# Binding ribosomal protein uL4, mutation by mutation

The binder covers a surface of large ribosomal subunit protein uL4, from Actinomycetota, where an exposed strand edge lies beside helices bearing both nonpolar and polar side chains. A minibinder of 94 residues, it pairs its third strand with that edge and lays its second helix alongside.

Target: MVHGPKPRDYSQRTPKKMIAAALRGALSDRARNGRIHAVTELVTGQTPSTKSAKAFLGTLTERKQVLVVIGRADETGAKSVRNLPGVHILAPDQLNTYDVLRADDVVFSVEALNAYIGANTQQQEVSS

Starting binder: QKLKKLKKKKKRRYILILEYDKNGNMSYKLEEIKKSYYFFPGIMIFKESSYTGYYPFEASSEKEIERKYKKFKKKSKEYFELWKKFMELIKKNQ

In silico complex, binder last:
Amino acid sequence: MVHGPKPRDYSQRTPKKMIAAALRGALSDRARNGRIHAVTELVTGQTPSTKSAKAFLGTLTERKQVLVVIGRADETGAKSVRNLPGVHILAPDQLNTYDVLRADDVVFSVEALNAYIGANTQQQEVSS
Amino acid sequence: QKLKKLKKKKKRRYILILEYDKNGNMSYKLEEIKKSYYFFPGIMIFKESSYTGYYPFEASSEKEIERKYKKFKKKSKEYFELWKKFMELIKKNQ
């Protein structure tokens, strides 16, 4: 699949703004359906735990495909979820339309969410 | 029963549920968690017109419950502003 719902070959001329708008559209779709989650942390404490992370994600959603967005420094969180089936991990700057649309639910850490917002706020100021 | 004092000091688990609508109106519900649930960090569900925060905590007294409620209420307003920024950003059309 070349980019899921996107037209073929159009990407060679796609401006950065159109790519960013597609990502925002995908996130908006997931938010409309109550599929965007923000968490203060994936696991409590400093010890990775796949069992705890599995139980925690199970309280958020019964759906199978979960995109987890966390900062690169969150090693405990990453180690806790990376081996769970259906979980895909991204840093906030790796967020993209394809992975969002593949996922049934998107789970941000608060830190990663702030990083995404911060990186994209300058476009908001231009549109005023 | 000679253990009633210990039972009154026993930690219980609660969940604070806070909801903000798009206008900033807040409502809340506090419930005791009776089942043995995995204790989890705070969760927020971001919806188009509202957000809901779920904050589990342990407490052994009403004074401790009030302290935790005030703490989470304050944090929840910070998270409401985060929700607003996120929704404004993702609703931008090109």
């Amino acid at each position: 699949m070349v980019h899921g719902p996107k037209p073929r070959d159009y990407s060679q001329r796609t401006p950065k703004k159109m790519i960013a708008a597609a990502l925002r559209g995908a996130l908006s779709d997931r938010a409309r359906n109550g599929r965007i989650h923000a968490v203060t942390e994936l696991v409590t404490g400093q010890t990775p735990s796949t069992k705890s992370a599995k139980a925690f994600l199970g309280t958020l959603t019964e759906r199978k495909q979960v995109l987890v967005v966390i900062g690169r420094a969150d090693e405990t969180g990453a180690k806790s979820v990376r081996n769970l089936p259906g979980v895909h991990i991204l840093a906030p700057d790796q967020l993209n339309t394809y992975d969002v649309l593949r996922a049934d639910d998107v789970v941000f850490s608060v830190e990663a969410l702030n990083a995404y917002i911060g990186a994209n706020t300058q476009q908001q100021e231009v549109s005023s | 029963q000679k253990l009633k004092k210990l039972k009154k000091k026993k930690k219980r688990r609660y969940i604070l549920i806070l909801e903000y609508d798009k206008n900033g109106n807040m409502s809340y519900k506090l419930e005791e968690i009776k089942k043995s649930y995995y204790f989890f960090p705070g969760i927020m569900i971001f919806k188009e017109s509202s957000y809901t925060g779920y904050y589990p905590f342990e407490a052994s007294s009403e004074k401790e419950i009030e302290r935790k409620y005030k703490k989470f209420k304050k944090k929840s307003k910070e998270y409401f502003e985060l929700w607003k920024k996120f929704m404004e950003l993702i609703k931008k059309n090109q």

Structures and outcomes alike are computational: a prediction, not an assay, decides each verdict. Every round mutates the binder and is compared with the parent sequence, the best design so far.

## 1. K47D and L89I

Problem: Do K47D and L89I weaken or strengthen predicted binding?

Solution: Neither; it holds about steady, and the parent sequence stays. On the binder's helix, Ile89 keeps leucine's contacts with target Tyr116, Ile117 and Asn120, though both it and binder Ile90 lose target Arg24. Strand position 47 only grazes the target as lysine or aspartate, which may explain why reversing its charge is tolerated.

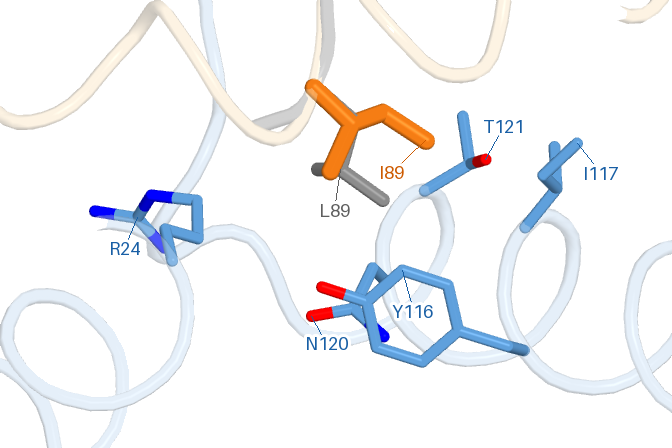
L89I beside target Arg24, Tyr116, Ile117 and Asn120, with the old side chain gray, the new one orange and target residues blue. Dashes in these pictures mark polar contacts in a single prediction; a bond that most other predictions lack is treated as absent in the text.

## 2. Y38E

Problem: After Y38E, is the binder predicted to bind more or less avidly?

Solution: Apparently neither; modelled binding looks unchanged, and the mutation is dropped. Binder Tyr38, in a loop, rests against target Ala55, whereas glutamate only skims target Ser52 and Ala55. The ring's contact seems dispensable.

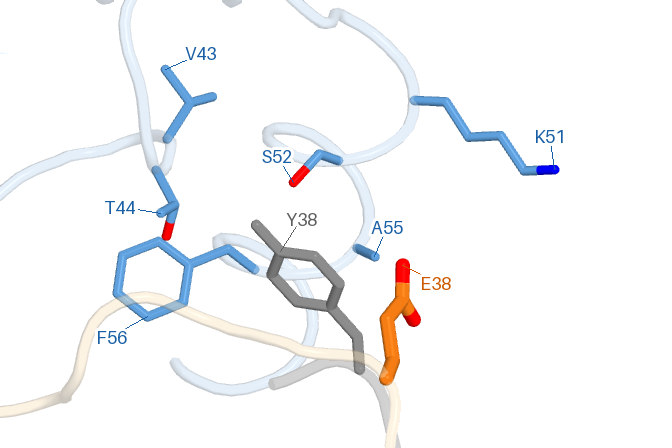
Y38E near target Ser52, Ala55 and Phe56.

## 3. L82E and L89E

Problem: Say whether L82E with L89E raises predicted binding.

Solution: It doesn't; it lowers it sharply, and neither is kept. In the parent's helix, Leu82 meets target Leu113, Asn114 and Ile117, while Leu89 meets target Arg24, Tyr116, Ile117 and Asn120. The variant cannot be placed reliably, so its contacts are unknown. Burying charges against this largely nonpolar face is probably costly, though the mutations are not tested separately.

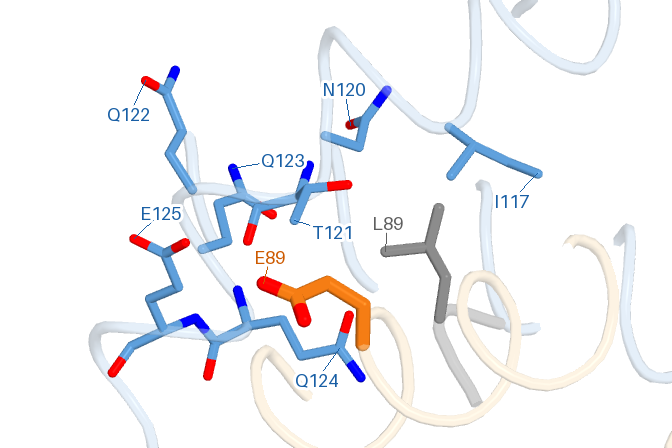
L89E, with the variant laid onto the parent's pose, near target Ile117, Asn120 and Gln124.

## 4. Y38F and F40H

Problem: Does the variant with Y38F and F40H represent an improvement in predicted binding?

Solution: Yes, an improvement, and both enter the parent sequence. In the binder's loop, His40 retains phenylalanine's contact with target Phe56 and adds a hydrogen bond to the backbone of target Leu42. Binder Phe38 gives up tyrosine's contact with target Ala55, and binder Pro41 leaves target Phe56. A ring that can both pack and hydrogen-bond plausibly suits this spot, but the credit belongs to the pair.

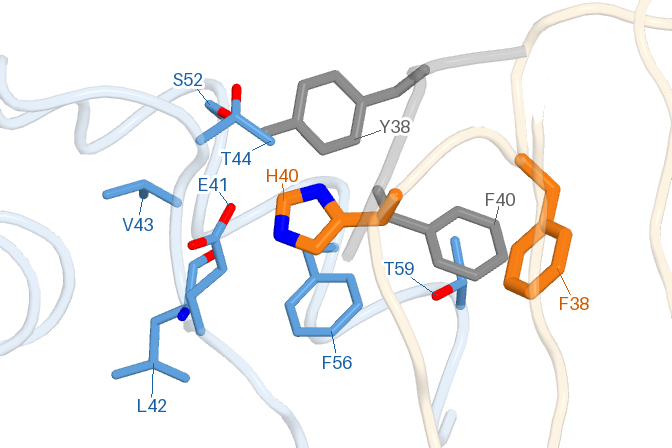
F40H and Y38F near target Leu42, Ser52 and Phe56.

## 5. I45V and F86Y

Problem: Do I45V and F86Y weaken or strengthen modelled binding?

Solution: They weaken it greatly and are discarded. Phe86, on the binder's helix, nestles among target Leu27, Ile36, Leu113, Tyr116 and Ile117; tyrosine keeps only Ile36 and Leu113 of these. Binder Met87 also loses target Ala31. On the binder's strand, Val45 settles against target His37, which isoleucine only brushes. The added hydroxyl may fit the oily pocket poorly, although this round cannot isolate it.

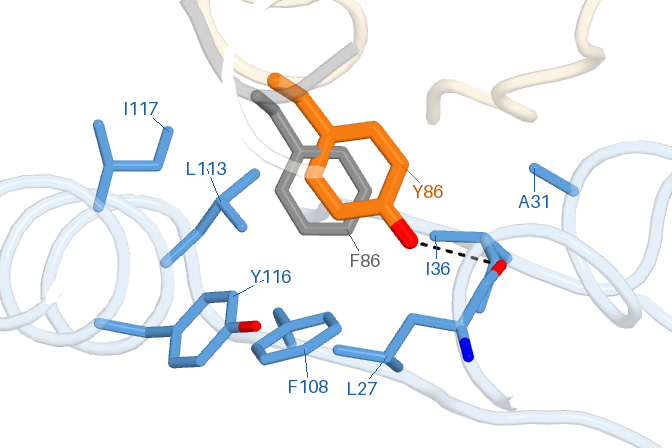
F86Y among target Leu27, Ile36, Leu113 and Tyr116.

## 6. I43M and L82T

Problem: After I43M and L82T, is the binder expected to bind more or less avidly?

Solution: Less avidly, the prediction suggests, so the parent sequence stands. Binder Ile43, on the strand, touches target Val39, Phe56 and Leu60; methionine retains only Phe56. Binder Met44 loses its backbone hydrogen bond with target Ala38. On the binder's helix, Thr82 keeps target Leu113 and hydrogen-bonds to Asn114, but lacks leucine's reach to Ile117. Poorer strand pairing or reduced nonpolar packing could be responsible.

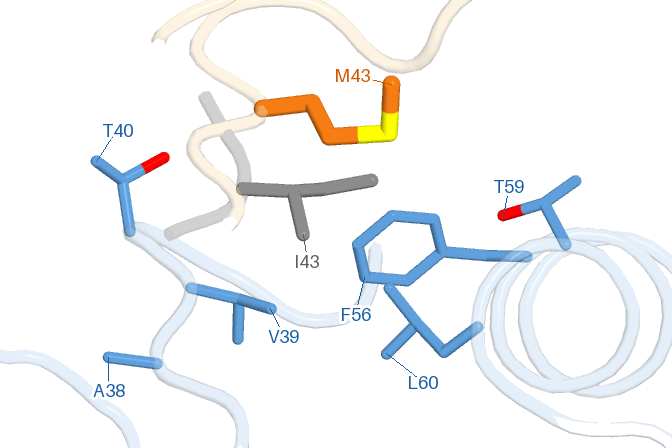
I43M near target Val39, Phe56 and Leu60.

## 7. I90W

Problem: Say whether I90W raises computed binding.

Solution: It doesn't; it lowers it steeply, and isoleucine stays. Late in the binder's helix, Ile90 fits against target Arg24, Leu27 and Ser28. Tryptophan keeps the polar neighbors but loses Leu27, suggesting that its broad ring cannot reach the nonpolar surface available to a compact side chain.

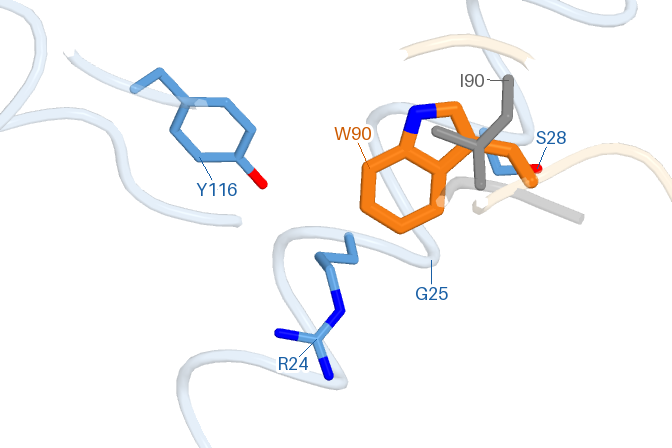
I90W, with the old binder laid onto the new pose, near target Arg24, Ser28 and Tyr116.

## 8. F46W and I90D

Problem: Is the variant with F46W and I90D an improvement in modelled binding?

Solution: No, a regression, and neither carries forward. On the binder's strand, Trp46 keeps target Ala38 and Leu113 but loses phenylalanine's packing and backbone hydrogen bond with target Ile36. Binder Phe86 loses that residue too. Binder Asp90, like tryptophan there, misses target Leu27. Both mutations give up nonpolar contact, so either may contribute.

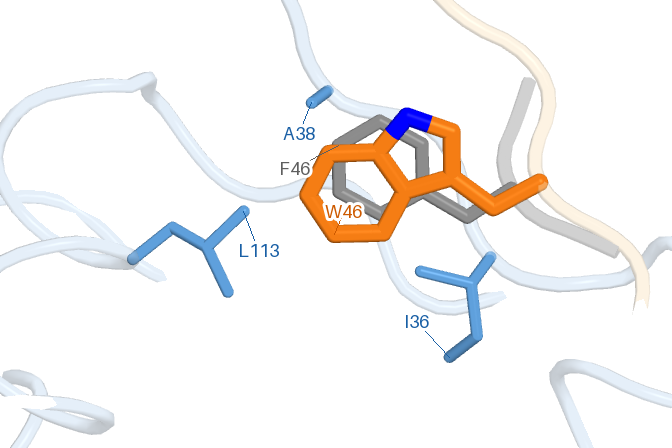
F46W beside target Ile36, Ala38 and Leu113.

## 9. G42I

Problem: Does G42I weaken or strengthen predicted binding?

Solution: It strengthens it and joins the parent sequence. Binder Gly42, in the loop before the strand, makes a backbone-to-backbone hydrogen bond with target Thr40. Isoleucine preserves this, adds hydrogen bonding from its backbone and packs against the threonine. Binder Pro41 regains target Phe56, while binder Tyr79 leaves target Thr40. The branched side chain probably supplies surface that glycine lacks, and may also stiffen the loop.

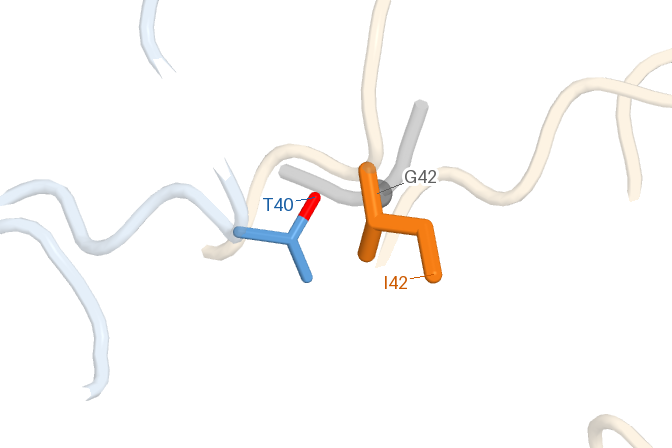
G42I beside target Thr40.

## 10. K47R

Problem: After K47R, does the modelled binder hold the target more or less avidly?

Solution: Apparently neither; predicted binding is much the same, and lysine remains. Binder Lys47 lies against target Gly34, while arginine only brushes target Ala31 and Gly34. As in round 1, this strand position seems to contribute little.

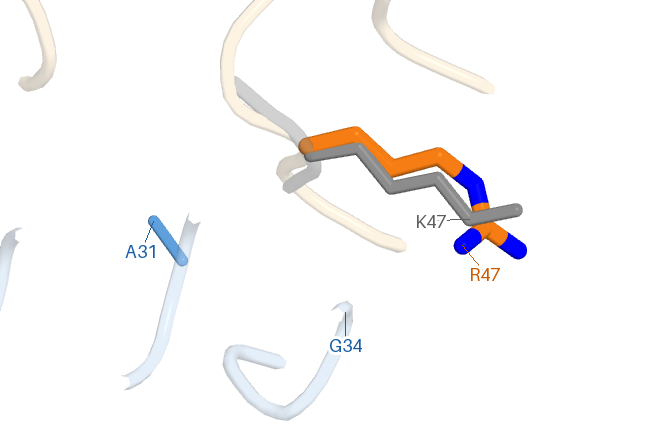
K47R near target Ala31 and Gly34.

## 11. F86Q and N93W

Problem: Say whether F86Q with N93W raises expected binding.

Solution: It doesn't; it lowers it severely, and both are dropped. Binder Phe86 fills the pocket of target Leu27, Ile36, Phe108, Leu113, Tyr116 and Ile117, whereas Asn93, in the binder's tail, hardly reaches target Arg24. No dependable arrangement emerges for the variant. Replacing a buried ring with a polar amide is the likelier cause, though the tryptophan may contribute.

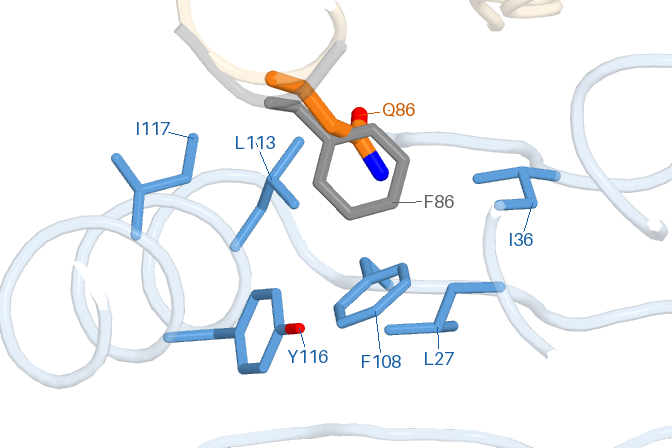
F86Q among target Leu27, Ile36, Phe108 and Tyr116.

## 12. I42N and L89F

Problem: Do I42N and L89F amount to an improvement in predicted binding?

Solution: No, a large regression; the parent sequence is unchanged. In the binder's loop, Asn42 still hydrogen-bonds to target Thr40 through its backbone, but loses isoleucine's packing and the backbone-to-backbone bond. On the binder's helix, Phe89 keeps target Arg24, Tyr116 and Asn120 but loses Ile117. Binder Phe46 also stops packing against target Ile36. A loosened loop, an awkward ring or both could explain the result.

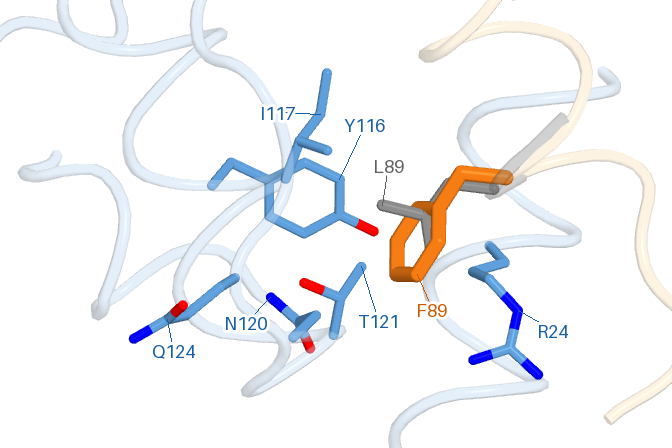
L89F near target Arg24, Tyr116, Ile117 and Asn120.

## 13. F86Y

Problem: Does F86Y alone weaken or strengthen computed binding?

Solution: It weakens it greatly, so phenylalanine stays. Binder Tyr86 gains a hydrogen bond to the backbone of target Leu27, yet loses packing with target Leu27, Phe108, Tyr116 and Ile117. Binder Met87 again leaves target Ala31. The hydroxyl alone is enough to do harm, apparently because accommodating it unseats the ring. A new hydrogen bond need not repay lost packing.

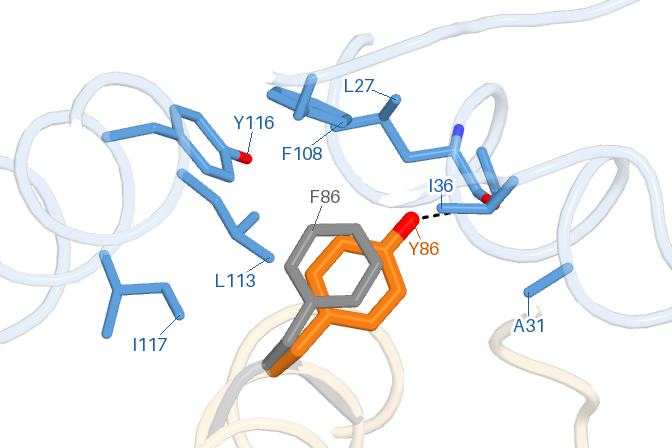
F86Y among target Leu27, Ala31, Phe108 and Ile117.

## 14. I42K and K85R

Problem: After I42K and K85R, is binding predicted to be more or less avid?

Solution: Far less avid, by this prediction, and neither is retained. Binder Lys42 abandons isoleucine's packing and hydrogen bonds with target Thr40, lying against target Val39 and Leu60 instead. On the binder's helix, Arg85 only grazes target Ile117, where lysine makes firm contact. As in round 12, lost pairing with target Thr40 is a plausible cause, but it is not isolated.

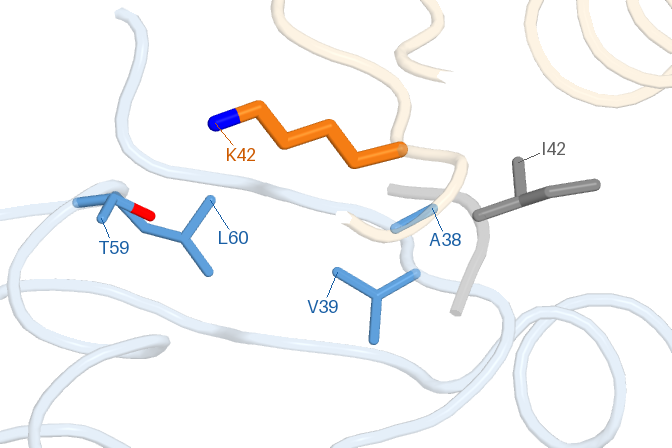
I42K, with the old binder laid onto the new pose, near target Val39 and Leu60.

## 15. F46W

Problem: Say whether F46W alone raises modelled binding.

Solution: It doesn't; it lowers it sharply and is rejected. Binder Trp46 keeps the backbone hydrogen bond with target Ile36 and the contacts with target Ala38 and Leu113, losing only the packing against Ile36. The larger ring may fit poorly, but this modest change does not fully explain so large a drop.

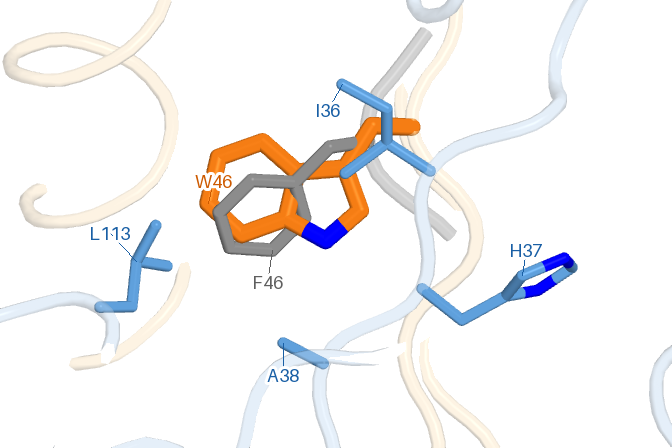
F46W beside target Ile36, His37, Ala38 and Leu113.

## 16. F46K and K92Y

Problem: Does the variant with F46K and K92Y represent an improvement in expected binding?

Solution: No, a large regression, and both are discarded. Binder Lys46 makes no lasting contact where phenylalanine meets target Ile36, Ala38 and Leu113. The binder shifts, and its Ile42 loses backbone pairing with target Thr40. In the binder's tail, Tyr92 meets target Ala31 and Arg32 in place of lysine's partner, Gln124. Losing the strand's nonpolar anchor may drive the shift, though the tyrosine could share responsibility.

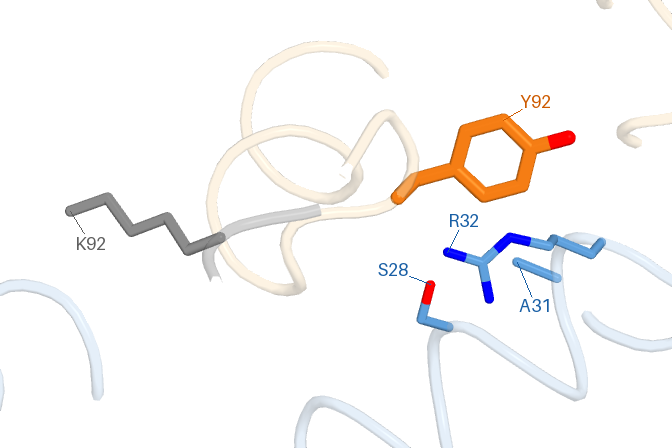
K92Y, with the old binder laid onto the new pose, near target Ser28, Ala31 and Arg32.

## 17. I43S and K92T

Problem: Do I43S and K92T weaken or strengthen predicted binding?

Solution: They strengthen it, and both are kept. On the binder's strand, Ser43 retains target Phe56 but loses Leu60. Binder Thr92 gives up lysine's hydrogen bond and packing with target Gln124, and only skims target Arg24, Gly25 and Ser28. Elsewhere, binder Phe39 gains target Ala55 and binder Ile45 gains target Gly34. Smaller side chains may let their neighbors settle, but the contacts offer no clear explanation, and neither mutation can be credited alone.

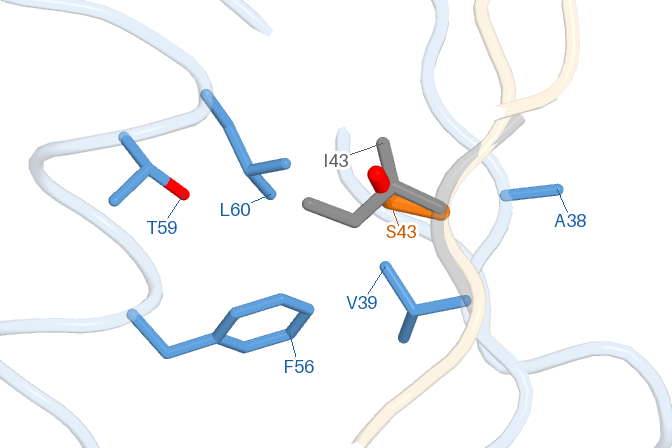
I43S near target Val39, Phe56 and Leu60.

## The resulting design

The best design overall comes from round 17 and carries Y38F, F40H, G42I, I43S and K92T. It is predicted to bind far better than the start, with a confidently modelled interface.

Final binder: QKLKKLKKKKKRRYILILEYDKNGNMSYKLEEIKKSYFFHPISMIFKESSYTGYYPFEASSEKEIERKYKKFKKKSKEYFELWKKFMELIKTNQ

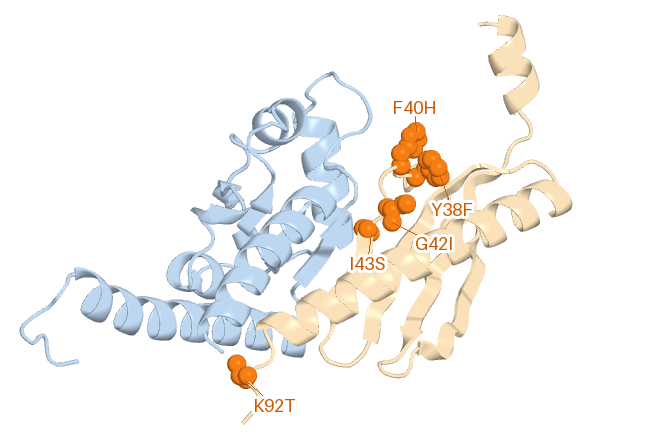
The final complex, with the target pale blue, the binder pale orange and side chains that differ from the start as orange spheres.

## What this target wants

The predictions favor phenylalanine at binder positions 86 and 46. The first fills the pocket around target Leu27, Phe108 and Tyr116, and the second covers target Ile36, Ala38 and Leu113. Even the aromatic substitutions F86Y and F46W are each very costly.

Along the binder's helix, they favor aliphatic side chains: leucine at 82, leucine or isoleucine at 89, and isoleucine at 90. Tryptophan at 90 is best avoided, as are acidic residues at all of these positions, although that evidence comes from paired mutations.

They also favor backbone pairing of binder positions 42, 44 and 46 with target Thr40, Ala38 and Ile36. Isoleucine beats glycine at 42, while variants carrying asparagine or lysine there fare poorly. Binder His40 with Phe38, and Ser43 with Thr92, are favored as pairs. Binder positions 38 and 47 appear tolerant, leaving room for variation while the strand pairing and nonpolar anchors stay intact.